Look first at an arginine. It sits on a helical face of the target that is otherwise mostly greasy, and the binder reaches it with backbone rather than side chains. The target is a DUF1465 family protein, DUF meaning a domain of unknown function, and the sequence here may be one domain of it. The binder is a nanobody. Nobody has measured any affinity here: the structures and the binding outcomes alike are computed predictions.

Target sequence: MMMSTMTLSDTQSTGSKADRGRKVQDFARSELFDRTFREGMELVEETAAYLDGEGRRDSKMLSRAAALAYAAESMKLTTRLMQIASWLLVQRAVREDDMTPDAACEPRYRLNDRKIESEPSHAELPIALVEYLVRSEKLFDRALYLDRRMYLDVQEEQPQNPVLSQHGLLEAAFKG
Starting nanobody: EVQLVESGGGLVQAGGSLRLSCVASGITSRILFMAWYRQPPGNERDWVATIFLFATLYADSVKGRFTVSRDNAKNTLYLQMNSLEPEDTATYYCWDPLRGIWGQGTLVTVSS

Modelled complex:
């Protein structure tokens, strides 16, 4: 009885890194991941269609102040979506054996727990842009929750430049 | 089904310019997330530039000299390369991370 408890405790302590790697692998193979990945890529595609289409027309109807806010918020939206997509691609790389679970545990592949803040909605921003901003924030919060659940022990990492971090994530995920 | 085909490479003198194209063919696709990489002779593949939605990002070595753009009507990604230097000599590849596919590459040689 006592030996079994001690052994389990020692195994859990020694295998803490292996347990995190197993959690990453289990998530990457899960139906939850499949749905989250599809939702992320669909949001990216819908956002692109809006910004390349109706968004261009909408932005031309804005006052100068609102057009500047539109540009700023569109940039924040794009950066947030890039963070989400890059994080999802790391998980796909684990599922497809293109990245080891141990590599995916590295701090550079964590989502920044200081999310990109949106300014309060400018009164003149197009409703569709505001809706994409809200959807992207909700999806980011879900991805962050999942990331923290898998990697609770490494929450002390300093924020990194999201743009530079995402290039590393992409290269590592697809270096085959 | 989807294929990426680079073109526009060639020999150019230092200080010159070239424009590379990457045509995505096959099933209808939209360019949302693509990148340019290059592989100098005898070296590993290096990142050059990325386009994601409406954001563009560049390696420090090419900032201010290279510009990535797209034409979604033609399913084409472009890399405008200005002020070329001999160290820009490489095979240039486009990459679609969402589909996991690479192009075949186009050789750029910059002579002194």

Residues are numbered sequentially along each chain. That arginine is the target's Arg92. In the starting model, the backbones of binder Pro97 and Leu98, both in CDR3, hydrogen-bond to it. Around it lie target helix residues such as Val44, Ala48, Leu81, Met82, Ala85, Leu89 and Phe174. CDR2 brings Phe52, Leu53, Phe54 and Leu57 to this surface, and CDR1 brings Arg30, Leu32 and Phe33. We change the binder and keep asking what the surface accepts. Each mutant is compared with the template, meaning the best design so far.

The first mutant is in CDR2. In the event of Phe52Tyr, affinity for the target will probably decrease. In the template, Phe52 lies against target Val44, Leu81, Met82 and Ala85. The model can't place Tyr52 with any confidence, so we have no new contacts to read. A likely reason is that tyrosine brings a polar hydroxyl to a greasy patch. The template keeps Phe52.

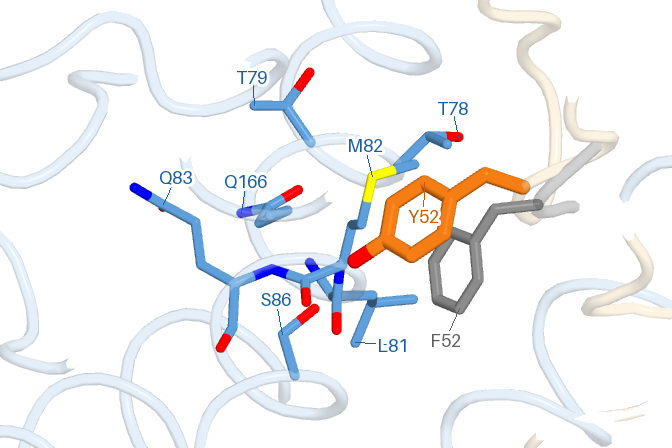
Close-up of Phe52Tyr laid onto the earlier design's pose, with the old side chain gray, the new one orange and target residues including Leu81, Met82 and Ser86 blue. In every panel, a dashed line is a polar contact in that particular model; the text follows the consensus of the predictions, so the two can differ.

Next we move to CDR3. Mutation, Pro97Ala; predicted binding call, improved relative to the template. The backbone hydrogen bond to target Arg92 survives, while the side chain's contact with target Phe174 disappears. Elsewhere, binder Phe33 picks up target Ala85. These small shifts don't really explain the gain. Ala97 joins the template.

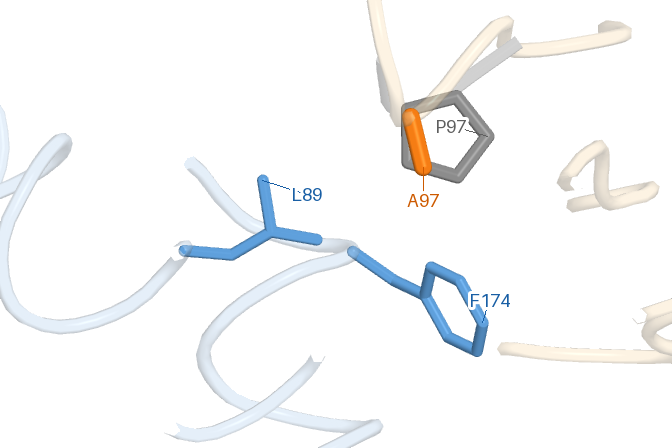
Close-up of Pro97Ala, with target Leu89 and Phe174 drawn.

Now a double mutant, Phe52His/Arg99Ser. The complex between the target and this variant is predicted to bind far less tightly than the template. Phe52 now also touches target Thr78, along with its earlier partners. Arg99, in CDR3, only grazes target Arg92. Neither new side chain gets a reliable position. Histidine is more polar than phenylalanine, which may suit this greasy patch poorly, but the pair alone can't tell us which replacement does the damage. The template is unchanged.

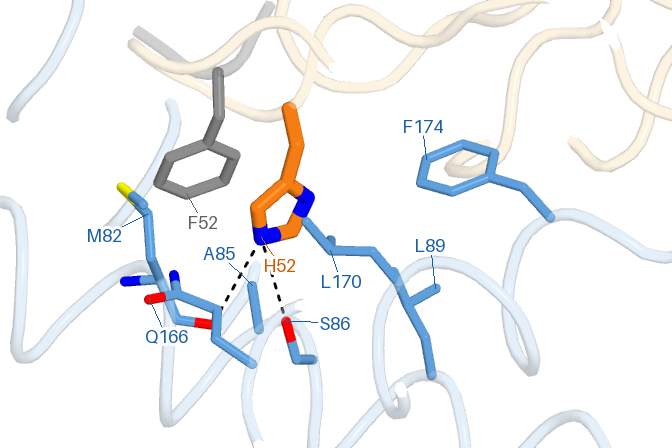
Close-up of Phe52His, with target residues including Met82, Ala85, Leu89 and Phe174 drawn.

So take one half by itself. Arg99Ser: predicted binding deteriorates versus the template. The drop is plain, though smaller than the double mutant's, which suggests that histidine at 52 adds harm of its own. Ser99 grazes target Arg92 just as Arg99 does, so the contacts leave the loss unexplained. Arg99 stays.

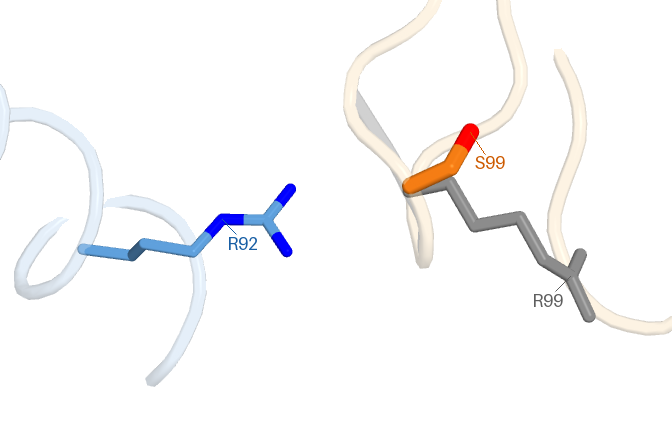
Close-up of Arg99Ser, with target Arg92 drawn.

Back to CDR2, one residue along from Phe52. Basically, Leu53Pro pushes predicted binding downward, and by a lot. Leu53 sits against target Val44, Ala48, Thr78 and Leu81. Proline is still nonpolar, but the model finds no dependable place for it. Perhaps its smaller, rigid ring can't fill the space that leucine fills. The template keeps Leu53.

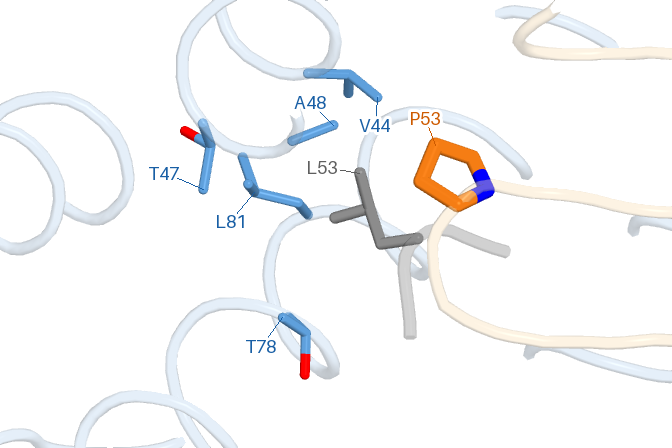
Close-up of Leu53Pro, with target Val44, Thr47, Ala48, Thr78 and Leu81 drawn.

The next mutant is another double, Phe52Ile/Ala97Ile. In the event of both replacements, affinity for the target will probably decrease sharply. Phe52 gives up its place among Val44, Thr78, Leu81, Met82 and Ala85 of the target, and Ala97 is the residue whose backbone bonds to Arg92. Neither isoleucine is placed with confidence. Isoleucine is greasy but lacks the flat aromatic ring, which may matter at 52; still, the blame can't be divided. Neither change is kept.

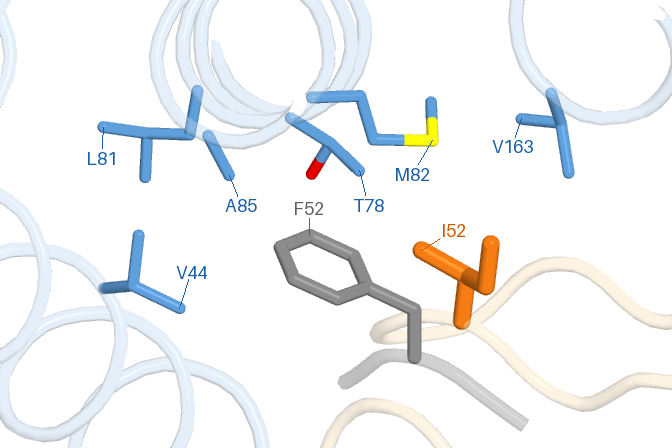
Close-up of Phe52Ile, with target residues including Val44, Leu81, Met82 and Ala85 drawn.

We return to the tip of CDR3. Mutation, Arg99Ile/Gly100Val; predicted binding call, much weakened relative to the template. Both original residues only brush target Arg92, and both replacements end up without a trustworthy position. One possibility is that valine's added bulk is unwelcome where glycine has no side chain, but the two changes arrive together. Arg99 and Gly100 both remain.

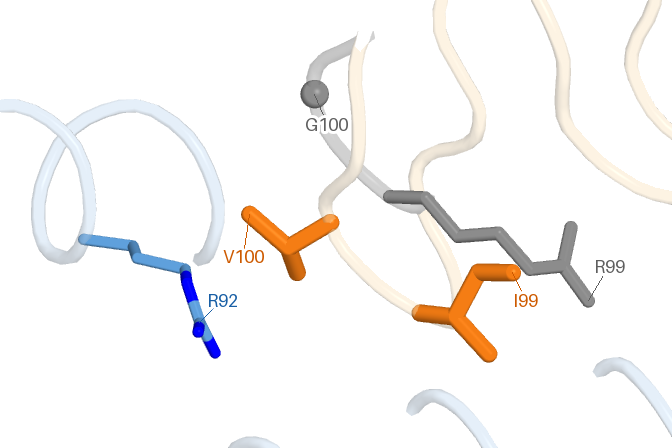
Close-up of Arg99Ile/Gly100Val, with target Arg92 drawn.

In CDR1, we try Arg30Phe. The complex between the target and this variant is predicted to bind far less tightly than the template. Here Arg30 rests on target Ala49 and forms a salt bridge with target Asp52. Phenylalanine can't carry the positive charge, so losing that pairing is a reasonable explanation, although the model gives Phe30 no settled position. Arg30 stays in the template.

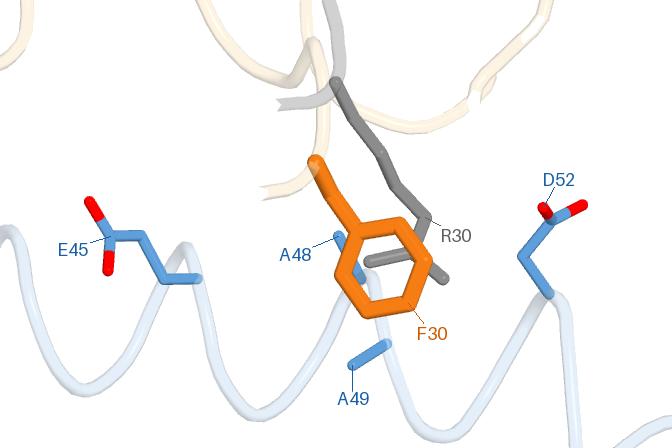
Close-up of Arg30Phe, with target Glu45, Ala48, Ala49 and Asp52 drawn.

Another double spans CDR1 and CDR2. Phe33Val/Phe54Met: predicted binding holds steady versus the template. Phe33 touches target Ala85, Leu89, Leu170 and Phe174; Val33 keeps only Phe174. Phe54 touches target Leu51, while Met54 meets Thr78 instead. Binder Ala55, Leu57 and Ala97 pick up target Met82, Leu170 and Leu89 respectively. Those gains may offset what valine loses. With no improvement, the template keeps both phenylalanines.

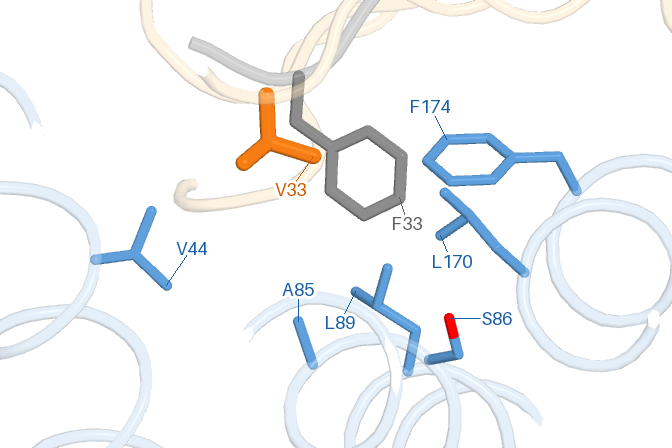
Close-up of Phe33Val, with target residues including Ala85, Leu89, Leu170 and Phe174 drawn.

Staying in CDR2, we have Thr50Ile/Phe52Gly. Basically, this pair pushes predicted binding downward, a long way. Thr50 touches target Phe174, and Phe52 has its five-residue greasy patch. Neither replacement has a position we can rely on. Glycine offers no side chain to cover that patch, a likely part of the loss, but Thr50Ile is not tested alone. Both originals stay.

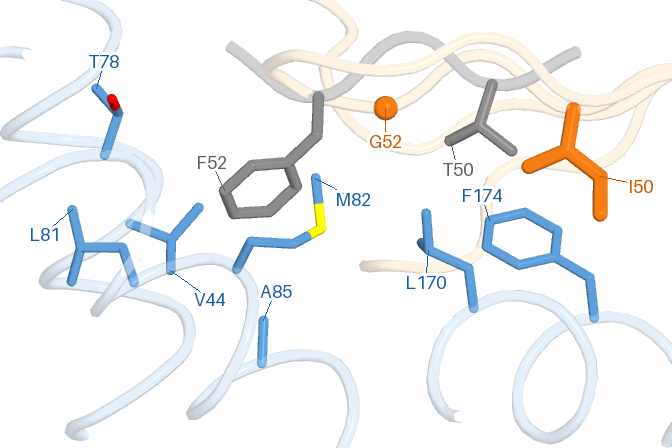
Close-up of Thr50Ile/Phe52Gly, with target residues including Leu81, Met82, Ala85 and Phe174 drawn.

Next, one replacement in CDR2 and one in CDR3. In the event of Phe54Asn/Leu98Phe, affinity for the target will probably increase, and by a large margin. Asn54 gives up target Leu51 and only skims Thr78. Phe98 keeps the backbone hydrogen bond to target Arg92 and Leu98's contact with Met41, then adds Phe37, Val44 and Ala85. Binder Arg30 also gains target Ala48. The larger aromatic side chain probably helps by covering more greasy surface, but the pair doesn't isolate its effect. Both changes enter the template.

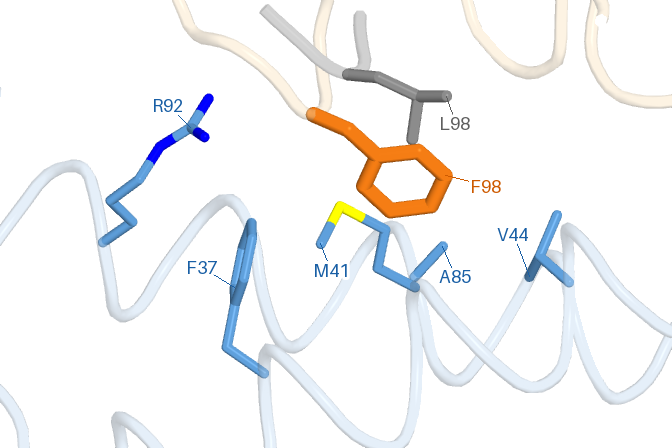
Close-up of Leu98Phe, with target Phe37, Met41, Val44, Ala85 and Arg92 drawn.

Now we revisit position 54 alone. Mutation, Asn54Ile; predicted binding call, improved relative to the template. Where Asn54 merely skims target Thr78, Ile54 settles against Ser74, Met75 and Thr78. Binder Phe98 lets go of target Phe37 in exchange. A nonpolar side chain plausibly suits this spot better than asparagine's polar one. Ile54 is carried forward.

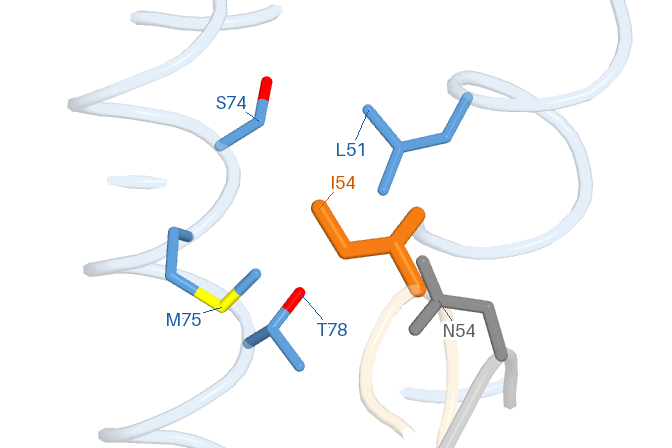
Close-up of Asn54Ile, with target Leu51, Ser74, Met75 and Thr78 drawn.

Then CDR1 again, with Phe33Trp. The complex between the target and this variant is predicted to bind about as tightly as the template. Trp33 keeps target Ala85 and Leu89 and adds Ser86. Other binder residues trade contacts: Arg70, in the framework, gains a salt bridge with target Asp52, while Arg45 loses Phe174 and Leu53 loses Val44. Gains and losses may roughly cancel. Phe33 stays.

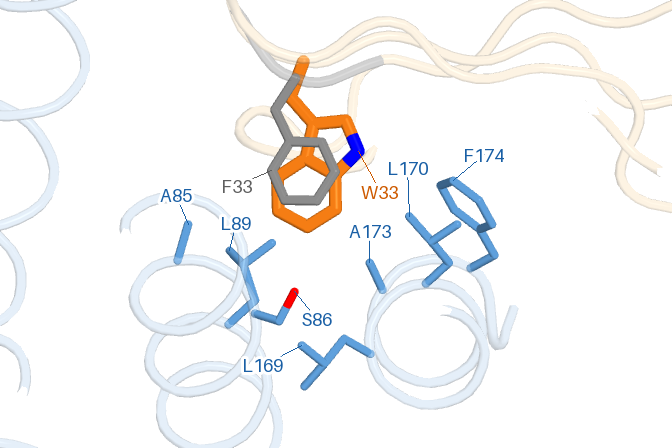
Close-up of Phe33Trp, with target residues including Ala85, Ser86, Leu89 and Phe174 drawn.

The same position gets a smaller, more polar residue. Phe33Thr: predicted binding deteriorates versus the template. Thr33 holds no lasting contact with the target, so Ala85 and Leu89 are both given up, and the whole pose shifts. Binder Phe98 regains target Phe37, but Arg45 loses Phe174. Threonine's polarity is a likely handicap against this greasy surface. Phe33 stays once more.

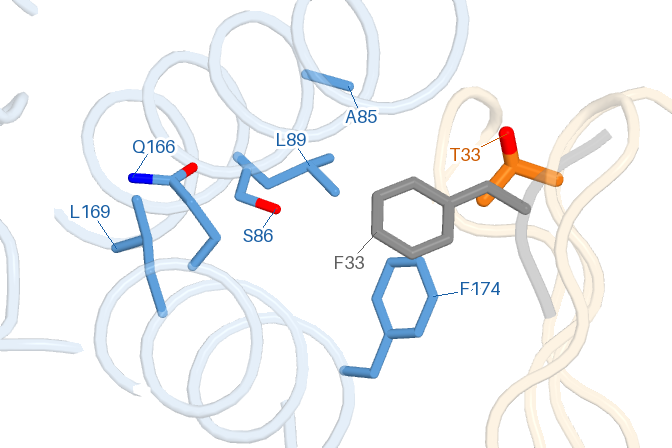
Close-up of Phe33Thr, with target residues including Ala85, Ser86, Leu89 and Phe174 drawn.

What about a charge in the middle of CDR2? Basically, Leu53Arg pushes predicted binding downward, very strongly. On paper Arg53 looks busy: it touches target Leu51, forms a salt bridge with Asp52 and hydrogen-bonds to Thr78. But Leu53's contacts with Val44, Thr47, Ala48 and Leu81 go, the pose shifts, binder Arg30 loses its own salt bridge with Asp52, and Ile54 drops Ser74 and Met75. A charged side chain is probably a poor substitute in this greasy setting. Leu53 remains.

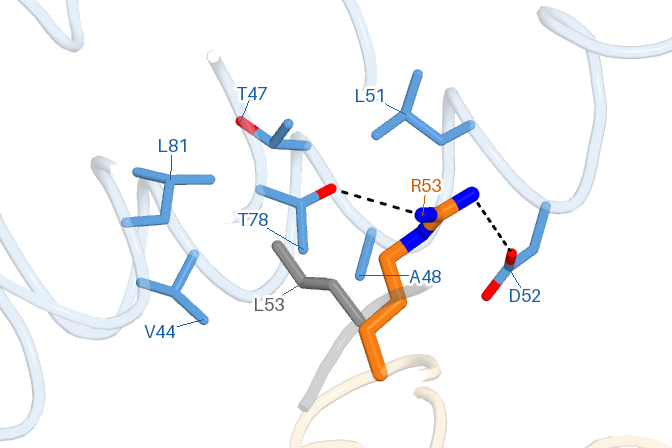
Close-up of Leu53Arg, with target residues including Val44, Ala48, Asp52, Thr78 and Leu81 drawn.

Next door, we try an aromatic residue. In the event of Ile54Tyr, affinity for the target will probably decrease. Tyr54 touches target Leu51 and hydrogen-bonds to Asp52 and Arg56, but leaves Ser74, Met75 and Thr78. Binder Leu53 also loses target Leu81. The new polar contacts apparently don't repay the lost packing. Ile54 holds its place.

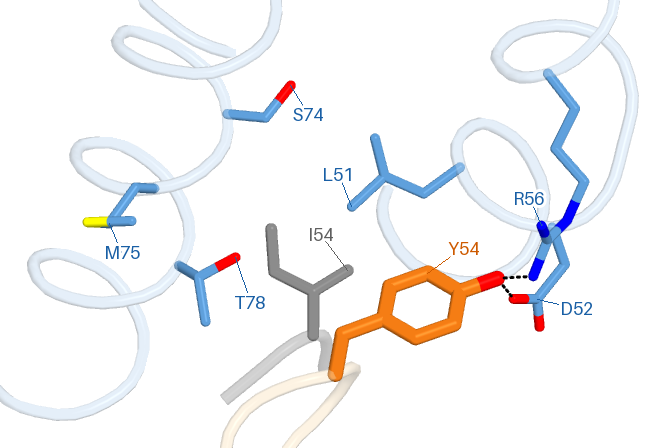
Close-up of Ile54Tyr, with target residues including Leu51, Asp52, Arg56, Met75 and Thr78 drawn.

Finally, a double across CDR1 and CDR2. Mutation, Arg30Ile/Thr50Gln; predicted binding call, weakened relative to the template. Ile30 still touches target Ala49 and adds Ala48, but the salt bridge with Asp52 is gone. Gln50 gains target Leu170, where Thr50 has no lasting contact. Binder Arg45 and Leu53 lose target Phe174 and Val44. The missing charge pair is a plausible cause, though the two replacements aren't separated. Neither is kept.

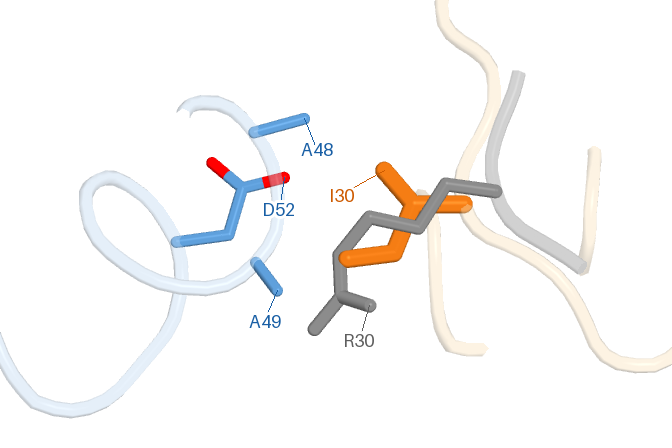
Close-up of Arg30Ile, with target Ala48, Ala49 and Asp52 drawn.

So the template after Asn54Ile is the overall best. It differs from the starting nanobody by Phe54Ile, Pro97Ala and Leu98Phe, and its predicted binding is far better.

Final nanobody: EVQLVESGGGLVQAGGSLRLSCVASGITSRILFMAWYRQPPGNERDWVATIFLIATLYADSVKGRFTVSRDNAKNTLYLQMNSLEPEDTATYYCWDAFRGIWGQGTLVTVSS

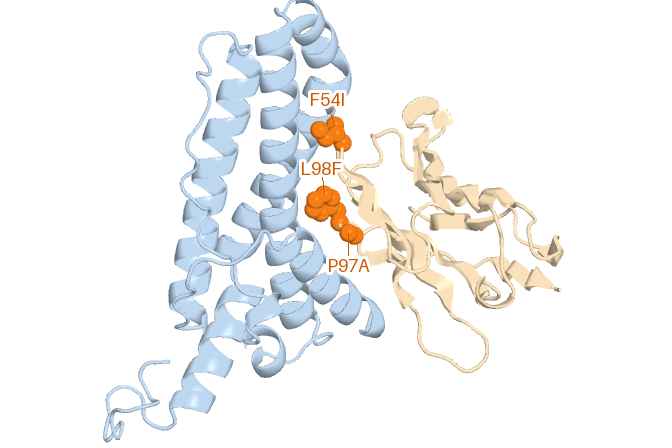
The whole final complex, with the target pale blue, the binder pale orange and the side chains that differ from the start shown as orange spheres.

What does this target want from a binder? The predictions favor a greasy core in CDR2. Keep phenylalanine at 52: tyrosine alone weakens the prediction, and histidine, isoleucine and glycine all appear in losing pairs. Keep leucine at 53, where proline and arginine both cost a great deal. At 54, isoleucine beats asparagine and tyrosine in direct comparisons; methionine is tested only in a neutral pair.

In CDR1, keep the positive charge at 30, facing target Asp52. Phenylalanine there is costly, and isoleucine loses in a pair. Position 33 is more forgiving: tryptophan is neutral, and so is valine in a pair, but threonine is worse.

In CDR3, let the backbone at 97 and 98 hold target Arg92. Alanine at 97 is favored over proline, while isoleucine there is seen only in a losing pair. Phenylalanine at 98 looks promising, with the caution that it arrives alongside another change. Leave Arg99 alone, even though its contacts don't say why, and treat Gly100 as worth keeping, since its one replacement is never separated from a change at 99.

Above all, avoid trading greasy contact for polar contact in the middle of CDR2. Arg53 and Tyr54 both gain hydrogen bonds, and both are predicted to bind less well.